Residue replacements in a nanobody designed against a CoA-binding protein

The target is a CoA-binding protein from Clostridiaceae, possibly one domain of it.

Target sequence: MDDKWYEAEDLMEFKNWVVAGNVMEPYKYAFRIMNALFRNGYNVHGLHPLDIHEDVARNFSEIKDKVDVLNLCVNPERGIEIVKDARAHGVDKVLAQPGARSSEIEEYCRNNGMAYVEGCTLVELGKL

Starting nanobody (VHH), numbered sequentially along the chain: EVQLVESGGGLVQPGGSLRLSCTASGMISGLNVMGWYRQAPGNQRELAATIGVDDVTKYADSVKGRFTISRDKNTVYLQMNSLKPEDTAVYYCHLRQPQAVSPPKSYWGQGTQVTVSS

The two are predicted to dock like this:
Amino acid sequence: MDDKWYEAEDLMEFKNWVVAGNVMEPYKYAFRIMNALFRNGYNVHGLHPLDIHEDVARNFSEIKDKVDVLNLCVNPERGIEIVKDARAHGVDKVLAQPGARSSEIEEYCRNNGMAYVEGCTLVELGKL
Amino acid sequence: EVQLVESGGGLVQPGGSLRLSCTASGMISGLNVMGWYRQAPGNQRELAATIGVDDVTKYADSVKGRFTISRDKNTVYLQMNSLKPEDTAVYYCHLRQPQAVSPPKSYWGQGTQVTVSS
């Protein structure tokens, strides 16, 4: 069990992202993150398990694109199910924003060969 | 599915100003990045400026401090001040938007000529 350790800035080297959250709500943190990733040239999809917008995927099985990193921007109760979906579809790197973090998600990631990183995507993008 | 129409190009003397505009129409996502790229004859197309729906901007170093990009919904503007001969190029409006499940798409305008000459 010798997995690579990632810092938040290491994850920024991967270009294919999913932002899980209310990515189409202008006042929400997830919206800022998705816009910031997109305008910095990242290949990004929004994801929310509810049918909140036609431009947002509901689950990973719908996404017909490469995904490297899950950026988790939902409460942990919703987040754990999204992380399980990500794992089932071969996504093995999670960046958990404030408010999305939990010991349950961290433990799940550890037990399932996923990198769990606590960080802030907007901070990392600000360094570019 | 998305169309971009530019205007505002022309001939101007060094030190002059021009304002470009571009309106996007069609199937436009609520999350997109609009901007301006430019291409001089014989060169590759290069970024000049971009702006997101959140009004956050980015500029090429060569235009920083002289060009200002702004946005009103699906119309983007480029205010070009202190123009130099090296700014001579065809300026292309660009829109890039994500898709729910497929890779993002880019759309380009037809281009508008900017010529800076004595």

All structures, and all verdicts on whether a replacement helps, harms or preserves binding, are computed rather than measured.

Design 1. The replacement p.Pro104Ile alters a CDR3 proline that rests against Phe38, on a helix of the target. It is predicted to be severely damaging, and the starting nanobody remains the incumbent, the best design so far. No reliable binding arrangement emerges, so there are no new contacts to interpret. A bulky, branched side chain may not fit here.

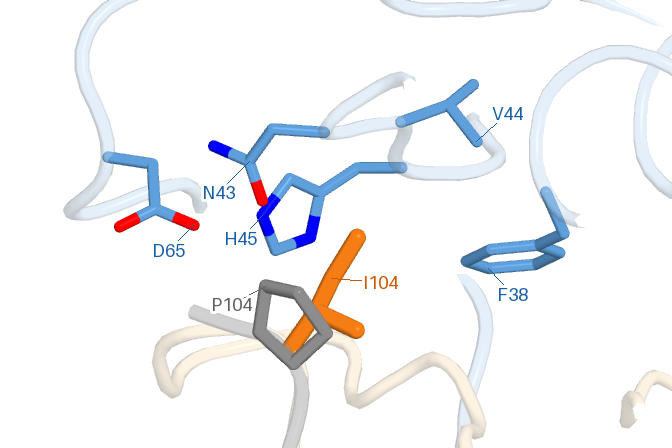
Close-up of p.Pro104Ile with target Phe38, Asn43 and His45, showing the old side chain in gray, the new one in orange and target residues in blue. Dashes in these pictures mark polar contacts in a single prediction; the description keeps to bonds found in a majority of the models.

Design 2. In p.Arg96Tyr, the outgoing CDR3 arginine lies against target Phe38 and hydrogen-bonds to its backbone. The modelled interface deteriorates sharply, and the incumbent stands. Again the nanobody cannot be placed with confidence. Losing the hydrogen bond may matter in this sequence context, but the cause is unresolved.

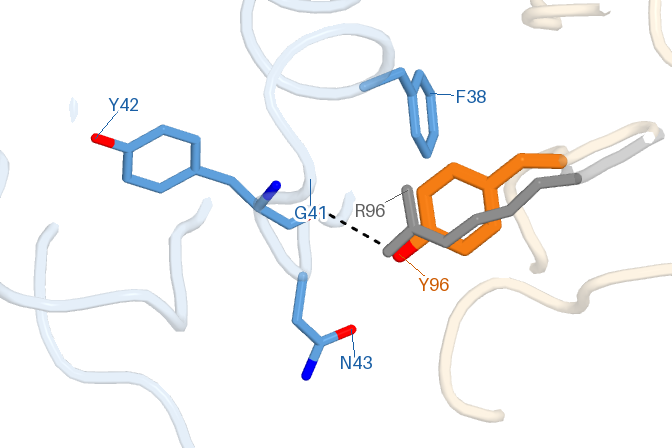
Close-up of p.Arg96Tyr with target Phe38, Gly41, Tyr42 and Asn43.

Design 3. The proline touching target Phe38 is changed again, by p.Pro104Ala. This is predicted to be advantageous, and the design becomes the incumbent. Ala104 still meets Phe38, while binder Leu31 loses contact with target Met24. Together with the isoleucine result, this suggests a tight site that suits a small side chain.

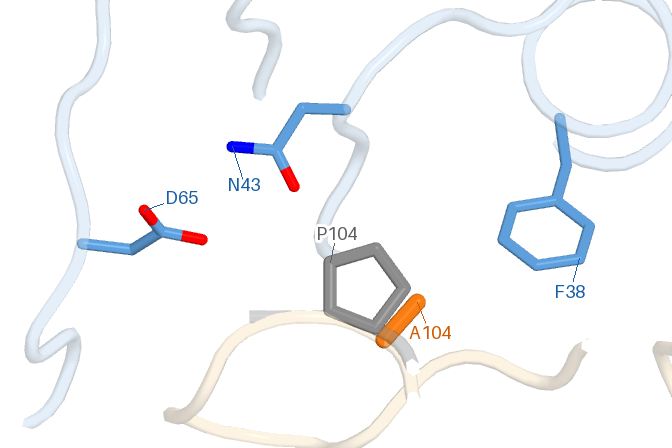
Close-up of p.Pro104Ala with target Phe38, Asn43 and Asp65.

Design 4. The replacement p.Ala100Pro affects a CDR3 alanine that touches target Asp55 and Val56 and hydrogen-bonds through its backbone to His45. The modelled interface deteriorates, so alanine stays. Pro100 keeps the His45 bond and the Asp55 contact but loses Val56. Binder Pro98 also leaves target Met34, although Arg96 and Val101 gain contacts. The proline ring probably forces a less suitable loop shape.

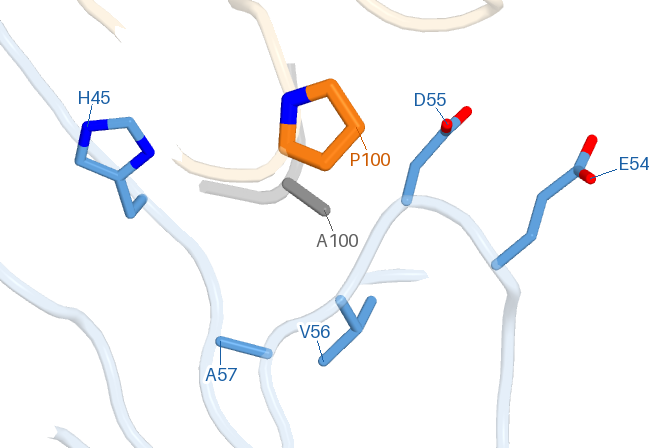
Close-up of p.Ala100Pro with target His45, Asp55, Val56 and Ala57.

Design 5. With p.Pro98Arg, CDR3 gives up a proline that sits against Met34 and Phe38 of the target helix. The modelled interface improves, giving a new incumbent. Arg98 preserves both contacts, reaches target Val44 and hydrogen-bonds to the Asp55 backbone. Binder Arg96 also gains a backbone partner in target Gly41, while Ala100 loses Val56. Arginine's long aliphatic stem plausibly covers the hydrophobic patch while its tip finds a polar partner.

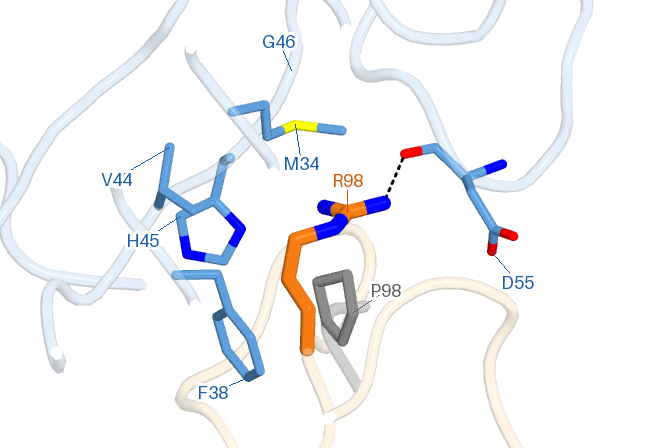
Close-up of p.Pro98Arg with target Met34, Phe38, Val44 and Asp55.

Design 6. In CDR1, p.Leu31Phe replaces a leucine nestled against target Met34, Asn35 and Phe38. The change is predicted to be damaging and is not kept. The new ring reaches the target's Met24 and Phe31 and retains Met34 and Asn35, but no longer meets Phe38. A smaller aliphatic side chain seems to match this helix face better.

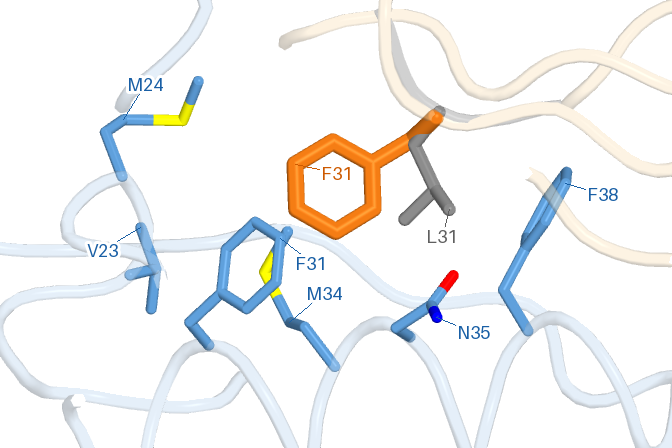
Close-up of p.Leu31Phe with the target's Met24, Phe31, Met34, Asn35 and Phe38.

Design 7. The replacement p.Gly30Arg adds a side chain at a CDR1 position with no persistent target contact. It is predicted to be tolerated, without displacing the incumbent. Arg30 hydrogen-bonds to His53 in a target loop. Such a bond may do little more than repay the cost of shedding water and ordering a flexible side chain.

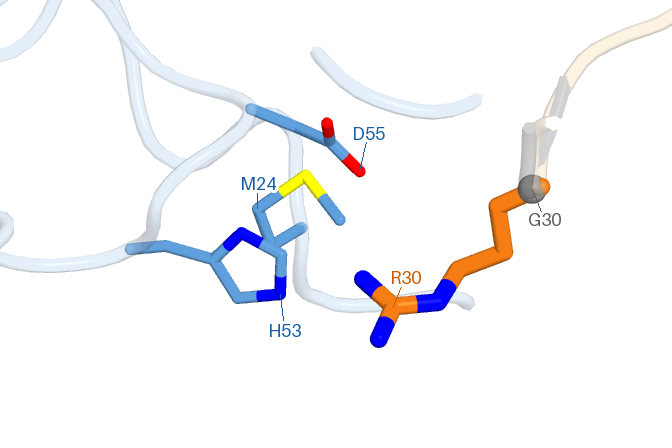
Close-up of p.Gly30Arg with target Met24, His53 and Asp55.

Design 8. The pair p.Leu31Ile + p.Gly52Ala changes the leucine contacting target Met34, Asn35 and Phe38, and a CDR2 glycine with no lasting contact. The modelled interface improves, and both replacements enter the incumbent. Ile31 keeps the leucine's partners, and Ala52 now touches target Arg39. The added methyl may fill a small gap, or isoleucine may fit more snugly; their contributions cannot be separated.

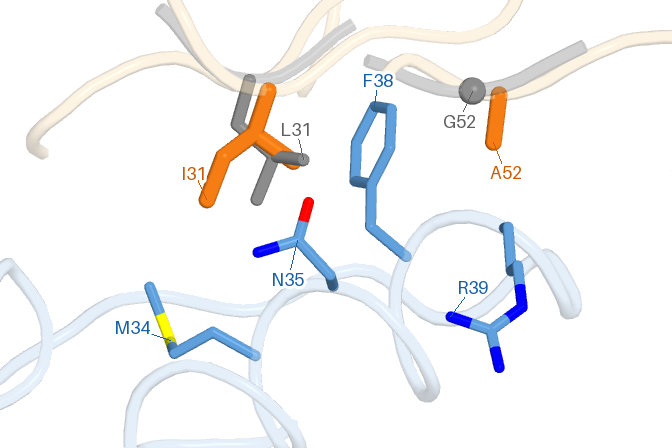
Close-up of p.Leu31Ile + p.Gly52Ala with target Met34, Asn35, Phe38 and Arg39.

Design 9. In p.Ser102Thr, the original CDR3 serine only grazes target His45, Lys64 and Asp65. The modelled interface is essentially unchanged, and serine is retained. Thr102 makes the same glancing contacts, while binder Val101 stops resting against target Lys64. The extra methyl apparently finds nothing to fill.

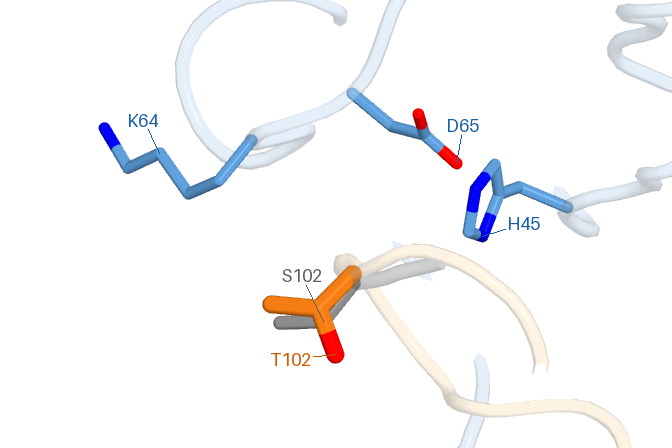
Close-up of p.Ser102Thr with target His45, Lys64 and Asp65.

Design 10. The combination p.Gln97Lys + p.Arg98Pro replaces a CDR3 glutamine that brushes target Phe38, and the arginine that contacts Met34, Phe38, Val44 and the Asp55 backbone. It is predicted to be advantageous and becomes the incumbent. Lys97 forms a salt bridge with target Asp55, while the restored Pro98 covers Met34 and Phe38. Binder Ile31 and Val53 gain contact with target Phe31, and Asp54 hydrogen-bonds to target Asn35, although Arg96 and Val101 shed some contacts. Lysine may take over the engagement of Asp55 and let the nanobody settle against the helix, but neither replacement is tested alone here.

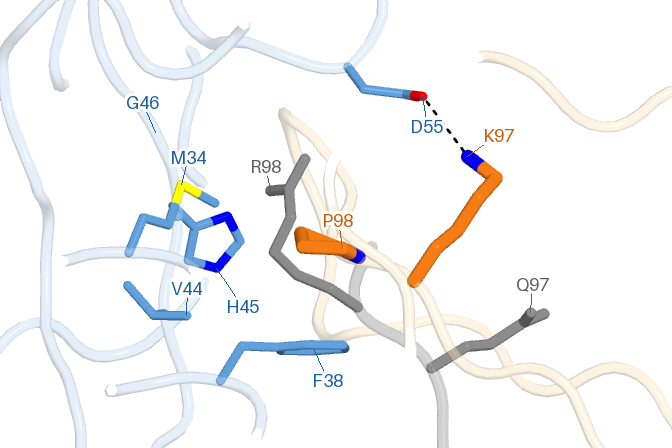
Close-up of p.Gln97Lys + p.Arg98Pro with target Met34, Phe38, Val44 and Asp55.

Design 11. In p.Asp54Glu + p.Arg96Tyr, the CDR2 aspartate hydrogen-bonds to target Asn35 and forms a salt bridge with Arg39, while the arginine engages the side chain and backbone of Phe38. The modelled interface deteriorates greatly, and neither replacement is adopted. Glu54 keeps the Asn35 bond but loses the salt bridge, perhaps because it is too long. Tyr96 touches Phe38 without the hydrogen bond, and binder Ala100 loses a backbone bond to target Asp55. These combined polar losses may explain the result.

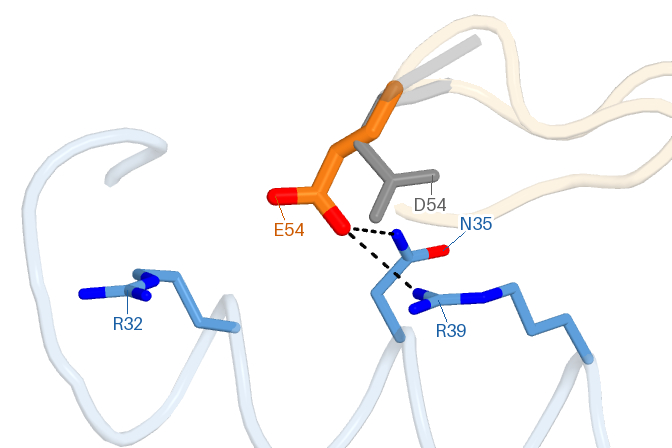
Close-up of p.Asp54Glu with target Arg32, Asn35 and Arg39.

Design 12. The replacement p.Pro98Ser removes the ring lying against target Met34 and Phe38. The prediction is that this is damaging, so proline stays. Ser98 touches only Phe38. Binder Val53 loses target Phe31 and Asp54 loses its hydrogen bond to Asn35, although Ser29 gains one to target Asp55. Serine probably offers too little nonpolar surface to cover Met34, which both proline and arginine reach.

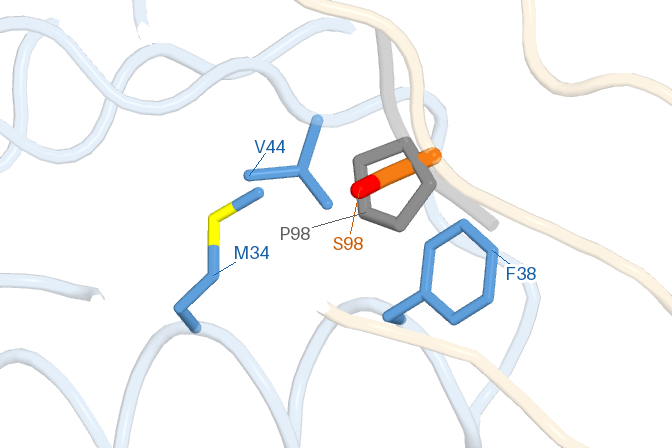
Close-up of p.Pro98Ser with target Met34, Phe38 and Val44.

Design 13. In CDR1, p.Ser29Thr alters a serine that skims target Met24 and His53. It is predicted to be tolerated, and the incumbent is unchanged. Thr29 hydrogen-bonds to His53. As with Arg30, a bond to this histidine appears to add little.

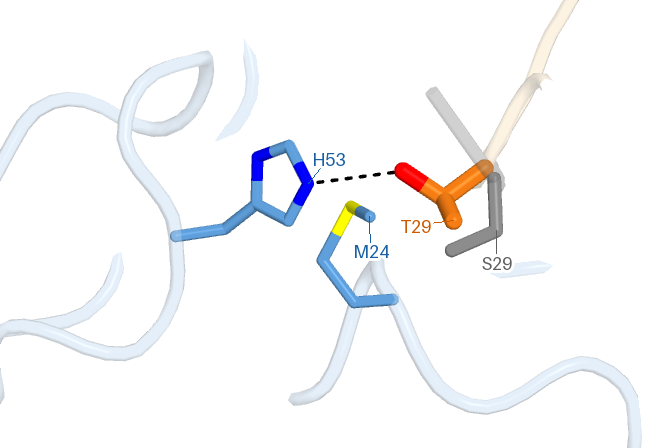
Close-up of p.Ser29Thr with target Met24 and His53.

Design 14. The pair p.Arg96Tyr + p.Lys97Gln replaces the arginine bonded to the target's Phe38 backbone and the lysine paired with Asp55. The modelled interface holds about level, and the incumbent is kept. Tyr96 rests against Phe38 and Gln97 merely brushes it. Both polar interactions disappear, as does the backbone bond from binder Ala100 to Asp55, while Ile31 gains target Met24 and Val101 gains Glu62. The contacts do not explain why this costs so little. The effect of Tyr96 seems to depend on context, which casts suspicion on Glu54 in design 11, although position 97 also differs.

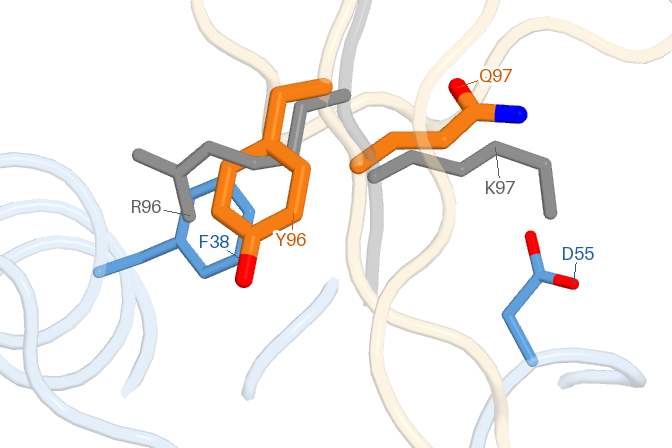
Close-up of p.Arg96Tyr + p.Lys97Gln with target Phe38 and Asp55.

Design 15. With p.Ile28Leu + p.Ala52Leu, the outgoing residues are a CDR1 isoleucine without stable target contact and the alanine touching target Arg39. The pair is predicted to be highly damaging and is discarded. Leu28 likewise makes no stable contact. Leu52 meets target Asn35 and Arg39, but binder Val33 loses its contact with Arg39. Leucine likely crowds a space sized for alanine, though an indirect effect of Leu28 cannot be excluded.

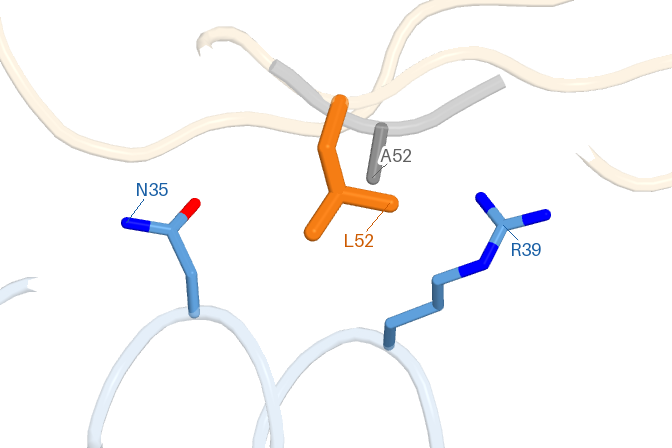
Close-up of p.Ala52Leu with target Asn35 and Arg39.

Design 16. The combination p.Pro98Leu + p.Val101Tyr changes the proline on target Met34 and Phe38, and a CDR3 valine that leans on Lys64 and shares a backbone hydrogen bond with it. The modelled interface deteriorates, leaving the incumbent in place. Leu98 touches Phe38 and Val44 but misses Met34. Tyr101 keeps the backbone bond while its side chain contacts target Ala57 and Glu62 instead. Binder Ile31 and Val53 lose target Phe31, and Asp54 loses its hydrogen bond to Asn35. Either larger residue could be shifting the nanobody on the helix.

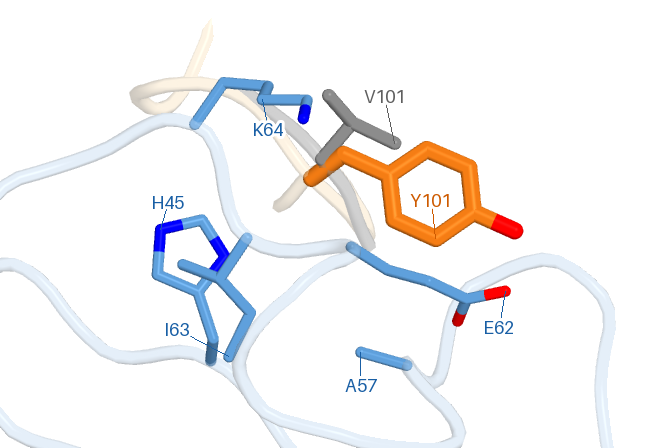
Close-up of p.Val101Tyr with target His45, Ala57, Glu62 and Lys64.

The best overall is design 10, which differs from the start by p.Leu31Ile + p.Gly52Ala + p.Gln97Lys + p.Pro104Ala. Its interface is modelled with confidence and is predicted to be far better than the starting one.

Final sequence: EVQLVESGGGLVQPGGSLRLSCTASGMISGINVMGWYRQAPGNQRELAATIAVDDVTKYADSVKGRFTISRDKNTVYLQMNSLKPEDTAVYYCHLRKPQAVSPAKSYWGQGTQVTVSS

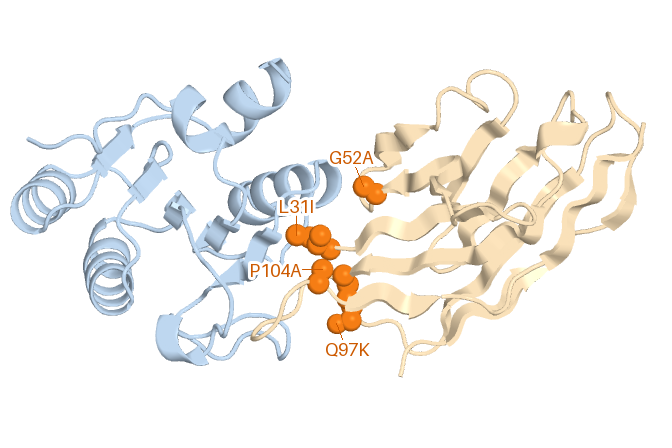
The whole final complex, with the target in pale blue, the binder in pale orange and side chains that differ from the start as orange spheres.

The predictions favor a binder that closely covers the target helix bearing Phe31, Met34, Asn35, Phe38 and Arg39. Around Met34 and Phe38, they favor an aliphatic residue at binder position 31, proline or arginine at 98, and a small alanine at 104. Target Arg39 is best served by Val33, Val56, a small Ala52 and the short acid Asp54, while Val53 covers target Phe31. In CDR3, the backbone of residues 99 to 101 hydrogen-bonds to target His45, Asp55 and Lys64, with alanine preferred to proline at 100. Arg96 and Lys97 supply polar contacts to the Phe38 backbone and Asp55, although they can be replaced together at little predicted cost.

The predictions disfavor phenylalanine at binder position 31, isoleucine at 104, serine at 98 and CDR3 changes that uncover target Met34. Leu52, Glu54 and the Leu98 and Tyr101 pair are suspect, but appear only in combined replacements, and Tyr96 is a context-dependent risk. Added hydrogen bonds to target His53 from positions 29 and 30, or threonine at 102, bring no predicted gain.